The starting design is an 83-residue helical minibinder that lies against a DUF6166 domain-containing protein from Paraglaciecola.

Target sequence: MKILLRKVEGANVALVKQDELSIPEILPTRYDLFQYRGGFSWGYKGSGVKNLGYAIAARMLEDEADISVTAMNLVENILSNLDGEREHTLSHATLKDAILQA

Starting binder sequence: SEQEEEIERLELIVRLLRKGIRSSKRARKRYKREIRKALREASPEERAGLKKQGRGVKAFLKRQLRYYKEALRRYKRALRAAQ

The predicted pose of the binder on its target:
């Protein structure tokens, strides 16, 4: 699984690619888990980056009890540190490394 | 044989493109429902960012669908020519 962070006509778009043979799909926003409707961001700390962290965590985990901790680890360990003006591809290994740093 | 391998490769590509088109159409329907719901509940501070995200996702899905449809036509023609 890979997460694709893209810039499309000036907008931040997050996609998920489940495996090598799948096409990229829109990463669902999880407003039920984090109530911020202002879109996705990366490269700083704020609600848009937390929004993205929850969306990625929910895609990786089935148990909602762990999602908030995982989302915050993603924000702190990778998403806030990315260049916010560039596109990125986040591998499964990179995501797992970020969530295991407690 | 080389011809049989080419036909099998083209058949796989065509199958993957059809799957991609169906998936893209389903994703567009789901996203459209989700963003309409989110807009009804969004604060004034959130609406601009949410609308911008919606335009970007819509533009991405439109381009992806166009790309896969055009590719499908090309590969179907190539497959017919190889058979």
């Amino acid at each position: 699984m890979k997460i694709l962070l893209r810039k499309v006509e000036g907008a931040n778009v997050a996609l998920v690619k489940q495996d090598e043979l799948s096409i990229p799909e829109i990463l669902p926003t999880r407003y039920d888990l984090f109530q911020y409707r202002g879109g996705f961001s990366w490269g700083y700390k704020g609600s848009g980056v937390k929004n993205l962290g929850y969306a990625i965590a929910a895609r990786m985990l089935e148990d909602e009890a762990d999602i908030s901790v995982t989302a915050m680890n993603l924000v702190e360990n990778i998403l806030s540190n990315l260049d916010g003006e560039r596109e990125h591809t986040l591998s499964h290994a990179t995501l797992k490394d970020a969530i295991l740093q407690a | 044989s080389e011809q049989e391998e080419e036909i099998e490769r083209l058949e796989l590509i065509v199958r993957l493109l059809r799957k991609g088109i169906r998936s893209s159409k389903r994703a567009r329907k789901r996203y459209k429902r989700e963003i309409r719901k989110a807009l009804r509940e969004a604060s004034p501070e959130e609406r601009a960012g949410l609308k911008k995200q919606g335009r970007g996702v819509k533009a991405f899905l439109k381009r992806q669908l166009r790309y896969y449809k055009e590719a499908l036509r090309r590969y179907k023609r190539a497959l017919r020519a190889a058979q």

Most contacts come from the binder's second helix, where V57, F60 and L61 cover a nonpolar patch formed by target V8, V13, L15 and I26. Near the turn between the helices, binder E41, A42, E46 and L50 gather around target R37. Farther along helix 2, binder Q64 and Y68 meet the target loop carrying I23 and P24.

Every structure and binding effect described here is predicted by computation, not measured. Each step is built on and compared with the reference, meaning the best design so far.

## Step 1: F60P

F60P is expected to hurt binding badly. Binder F60, in the middle of helix 2, rests against target V8, L15 and I26, and with proline there the binder has no reliable placement. Proline removes the aromatic ring and tends to bend a helix, and either could be responsible. The starting design remains the reference.

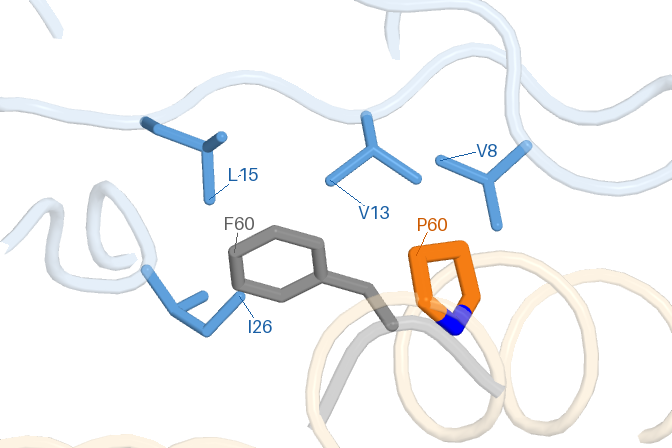
F60P overlaid on the earlier pose, with the old side chain in gray, the new one in orange and target V8, V13, L15 and I26 in blue. Here and below, any dashes link polar atoms that lie close in one sampled model; the text goes by what most predictions agree on, which may be fewer bonds.

## Step 2: L50F+F60L

Together, L50F+F60L are expected to hurt greatly, and neither is kept. In the reference, binder L50 touches target R37 and binder F60 covers the nonpolar patch, but the variant cannot be positioned with confidence. Leucine may be too small to replace the ring, or phenylalanine too large beside R37.

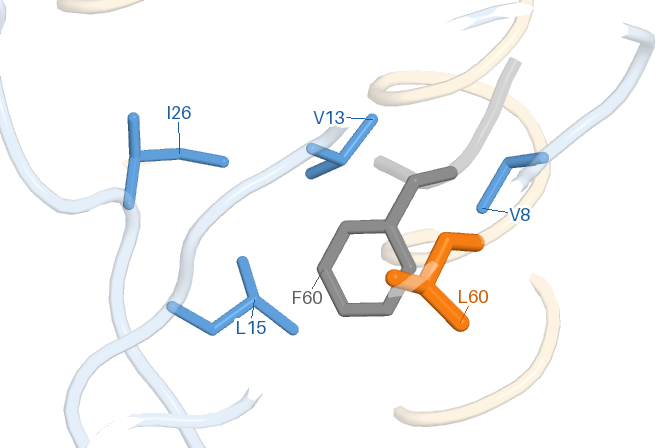
F60L beside target V8, V13, L15 and I26.

## Step 3: A59R

A59R is expected to hurt, so alanine stays. On helix 2, binder A59 sits against target E9. Arginine keeps that contact, adds a salt bridge to E9 and reaches target V8. These gains do not explain the result, though an exposed salt bridge often repays little of the cost of ordering a long side chain.

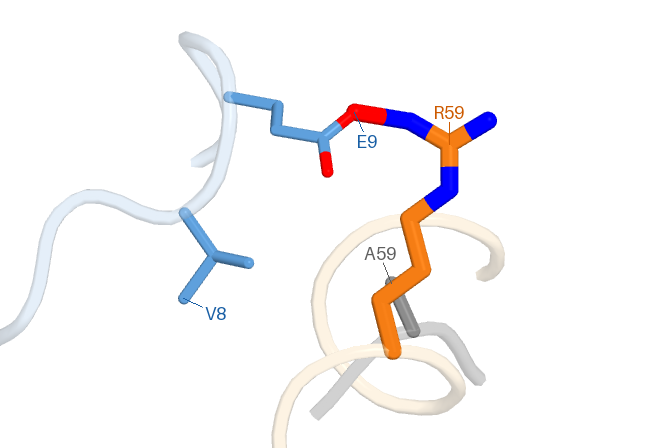
A59R with target V8 and E9.

## Step 4: S23Q

S23Q is expected to help and joins the reference. The serine on binder helix 1 only grazes target I23, whereas glutamine packs against it. The extra reach probably covers more of that nonpolar side chain. Elsewhere, binder Q53 loses its packing against target G39.

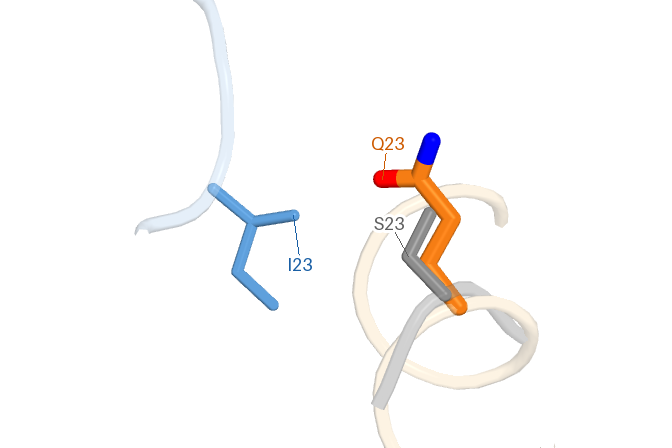
Binder substitution S23Q next to target I23.

## Step 5: E46N

The substitution E46N is expected to hurt severely and is dropped. Binder E46, early in helix 2, lies along target Y36, R37 and G38 and hydrogen bonds to the R37 backbone. With asparagine, no dependable complex emerges. A shorter, neutral side chain may lack both the reach and the charge that suit this loop.

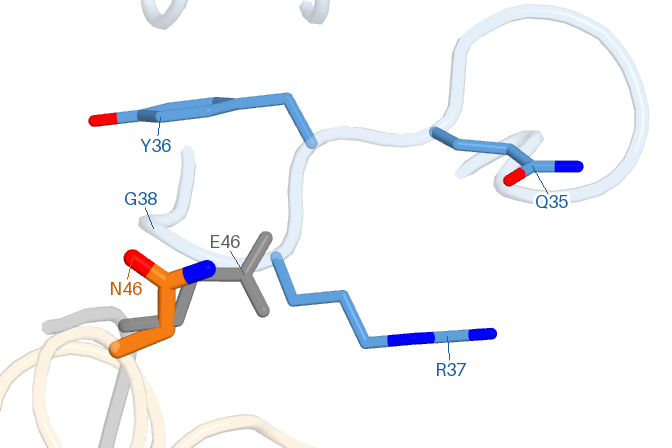
E46N with target Q35, Y36, R37 and G38.

## Step 6: A42Q

A42Q is expected to hurt by a wide margin, leaving the reference unchanged. Binder A42 sits in the loop between the helices, directly against target R37. The variant's placement is uncertain, so its contacts are unknown, but glutamine may crowd a space that fits a methyl group.

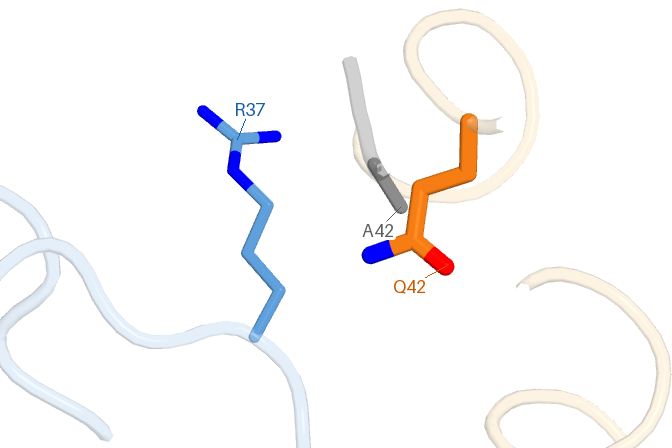
A42Q beside target R37.

## Step 7: A42Q+L50W

The pair A42Q+L50W is also expected to hurt greatly and is set aside. Both original binder residues touch target R37, and the variant again has no trustworthy position. Since A42Q does this alone, the step shows only that tryptophan does not rescue it.

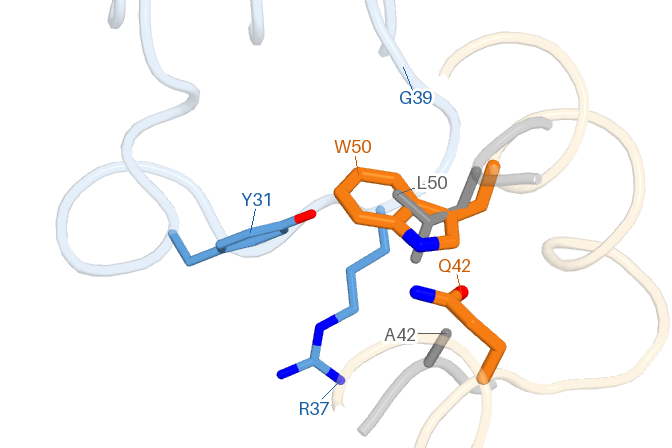
A42Q+L50W with target Y31, R37 and G39.

## Step 8: Q53Y

Q53Y is expected to help a great deal and is carried forward. Binder Q53, on helix 2, only skims target A11, N12, T29, G39 and F40, while tyrosine settles against T29, G39 and F40. Its broad, rigid ring probably fills space that glutamine leaves open. The gain comes despite three lost packing contacts: binder A38 with target Y31, binder V57 with target V13, and binder Q64 with target I23.

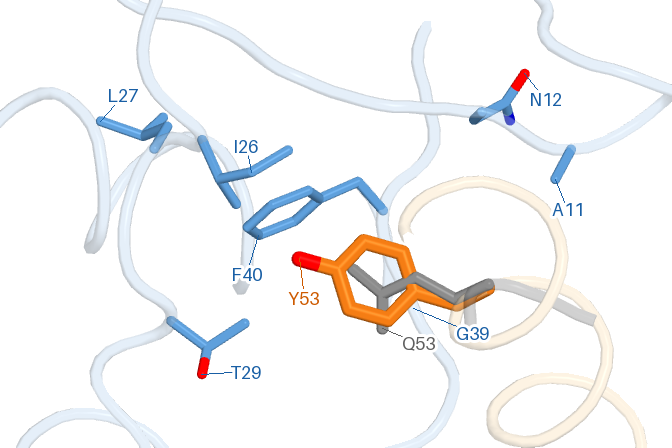
Q53Y among target residues including T29, G39 and F40.

## Step 9: E41L

E41L is expected to make little difference, and the reference keeps glutamate. Binder E41, at the end of helix 1, packs against target R37 and forms a salt bridge with it. Leucine retains only the packing, which suggests that the charge pair is dispensable when nonpolar contact remains.

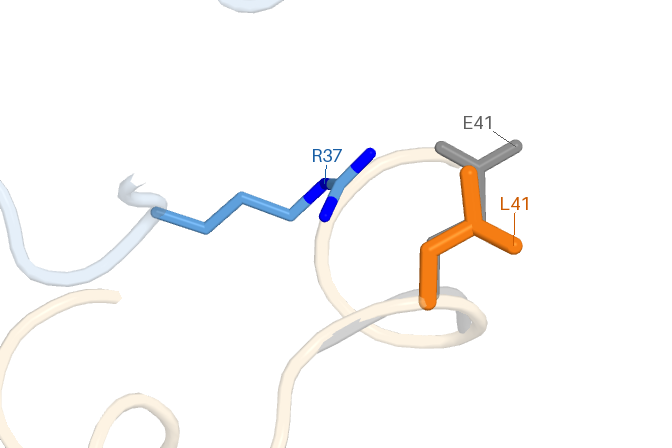
E41L next to target R37.

## Step 10: R63L

R63L is expected neither to help nor to hurt, and is not adopted. Binder R63, on helix 2, just brushes target V8, and leucine makes no lasting contact. The position seems too peripheral for its charge to matter much.

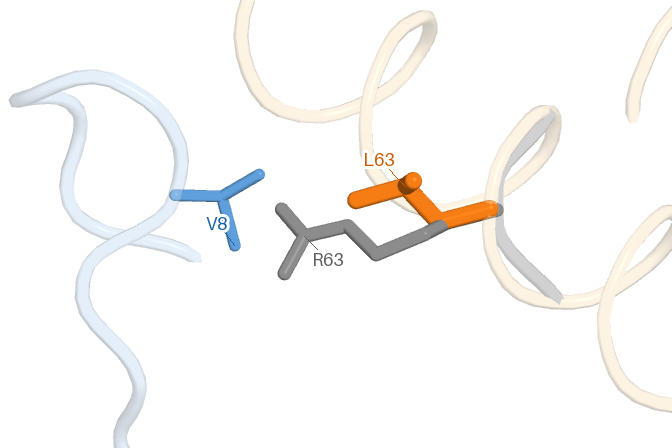
R63L with target V8.

## Step 11: E46F+L61I

E46F+L61I is expected to hurt badly, so the reference stands. Phenylalanine at binder position 46 still touches target Y36 but gives up R37, G38 and the backbone hydrogen bond. Isoleucine at 61 contacts target I26, as leucine does.

Elsewhere, binder Y31 gains contact with target P28, binder E41 stops packing against target R37, and binder Q64 loses its hydrogen bond to the target P24 backbone. Losing the glutamate is a plausible cause, given step 5, but L61I may contribute.

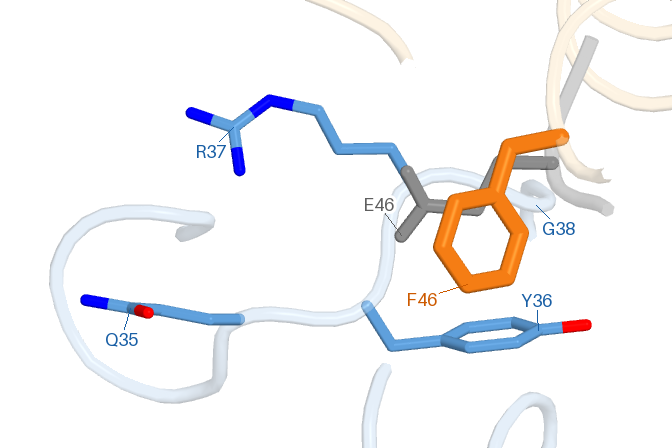
E46F beside target Q35, Y36, R37 and G38.

## Step 12: E41T+E46D

The combination E41T+E46D is expected to hurt and is not kept. Threonine at binder position 41 trades the packing and salt bridge with target R37 for a hydrogen bond. Aspartate at 46 holds on to target Y36, R37 and the backbone hydrogen bond, but no longer packs against G38. Two shorter side chains probably enclose this loop less fully, though their effects cannot be separated.

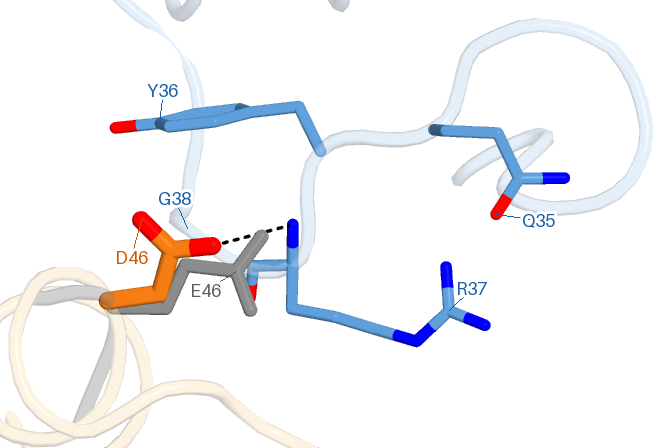
E46D with target Q35, Y36, R37 and G38.

## Step 13: G49S

With G49S, binding is expected to stay about level, and glycine remains. Binder G49, on helix 2, makes only glancing contact with target G38. Serine lightly touches target Y36, G38 and G39, while binder E46 loses its packing against G38. A small side chain appears to fit without adding anything.

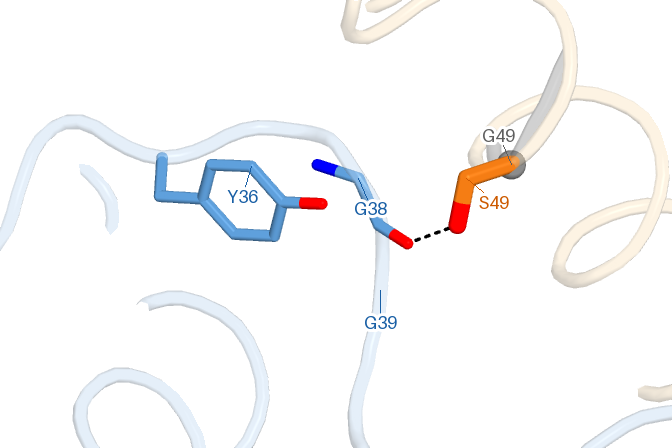
G49S near target Y36, G38 and G39.

## Step 14: L50A+Y68L

L50A+Y68L is expected to help, and both helix 2 substitutions enter the reference. Binder L50 packs against target R37, whereas alanine only grazes R37 and G38. Leucine at binder position 68 keeps the contact that tyrosine makes with target I23. Alanine may give R37 more room, or leucine may match the aliphatic I23 better. Neither is tested alone, so the credit belongs to the pair.

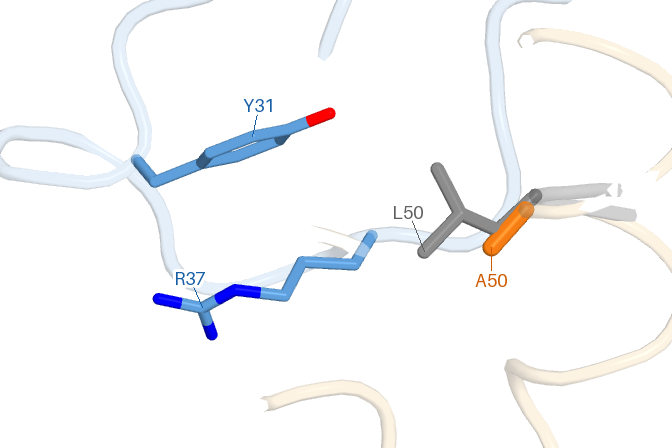
L50A with target Y31 and R37.

## Step 15: G49N

No real change is expected from G49N, which is left out. Where binder G49 skims target R37, G38 and G39, asparagine packs against G38. Binder E46 loses its own contact with G38, so one interaction may simply replace another.

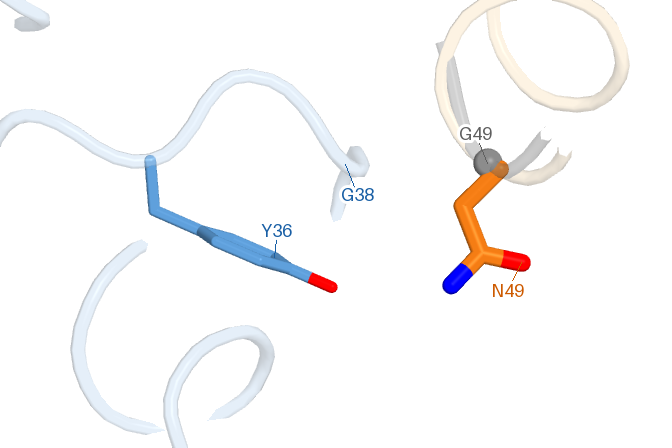
G49N beside target Y36 and G38.

## Step 16: R63W

R63W is expected to leave binding much as it is, and arginine stays. The faint contact between binder R63 and target V8 gives way to no consistent contact at all. As with leucine, a nonpolar side chain here appears to find nothing to cover.

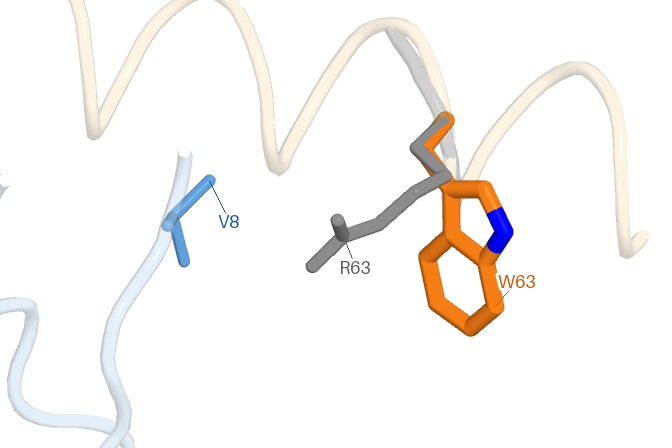
R63W with target V8.

## Step 17: G49Y+G56I

G49Y+G56I is expected to hurt severely, and both glycines are retained. On helix 2, binder G49 lies close to target R37, G38 and G39, and binder G56 close to target V8, A11 and V13. The variant cannot be placed reliably. Bulky side chains may hold the helix away from the target, but either substitution, or both, could be the cause.

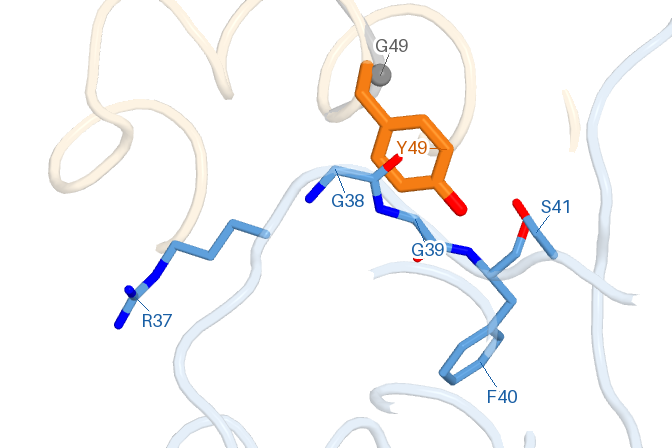
G49Y overlaid on the earlier pose, with target R37, G38, G39, F40 and S41.

## Step 18: L68A

L68A is expected to hurt, so leucine is kept. Binder L68 rests against target I23, while alanine makes no stable contact with the target. Both tyrosine and leucine reach I23, which suggests that this position needs enough nonpolar bulk to span the gap.

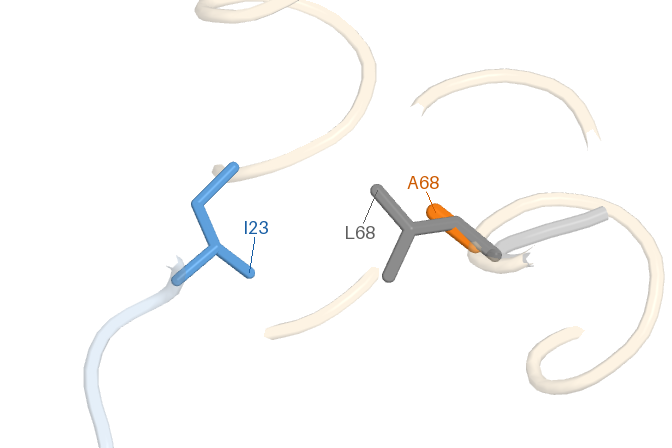
L68A next to target I23.

## The final design

The best design overall is the reference from step 14, which carries S23Q+L50A+Q53Y+Y68L. It is predicted to bind far better than the starting design, and its interface is modelled with confidence.

Final binder sequence: SEQEEEIERLELIVRLLRKGIRQSKRARKRYKREIRKALREASPEERAGAKKYGRGVKAFLKRQLRYLKEALRRYKRALRAAQ

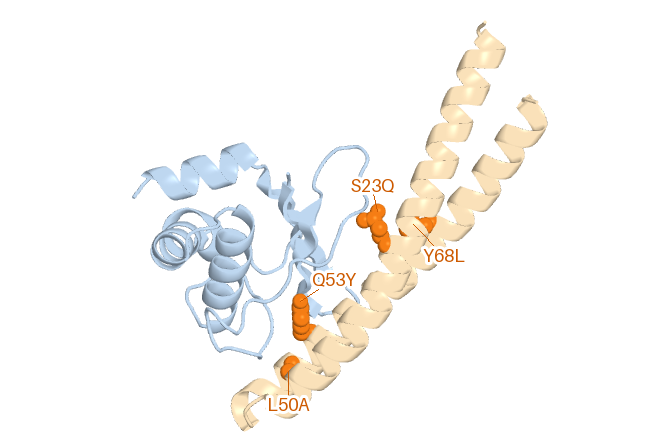
The whole final complex, with the target in pale blue, the binder in pale orange and the side chains of S23Q+L50A+Q53Y+Y68L as orange spheres.

## What this target wants from a binder

The predictions favor an unbroken second helix presenting two aromatic rings. Binder Y53 lies against target T29, G39 and F40 and gives the largest predicted gain, while binder F60 covers target V8, L15 and I26. Binder Y31, V57 and L61 add further contact with I26. Target I23 is best met by side chains long enough to reach it, here binder Q23 and L68.

At the target's R37 loop, the predictions favor glutamate at binder position 46, which combines packing with a backbone hydrogen bond. Every variant that replaces it fares worse. Binder position 41 accepts glutamate or leucine, both of which pack against R37. Binder K52 and Q64 hydrogen bond to the target backbone at G10 and P24, respectively, although neither is tested by substitution.

Small residues are favored where the binder comes close: alanine at 42 and 59, alanine at 50 when paired with L68, and glycine at 49 and 56, with serine or asparagine tolerated at 49. The changes to avoid are proline at 60, glutamine at 42, arginine at 59, alanine at 68, the pair L50F+F60L, and bulk at 49 and 56 together. Nonpolar side chains at binder position 63, on the edge of the interface, bring no predicted benefit.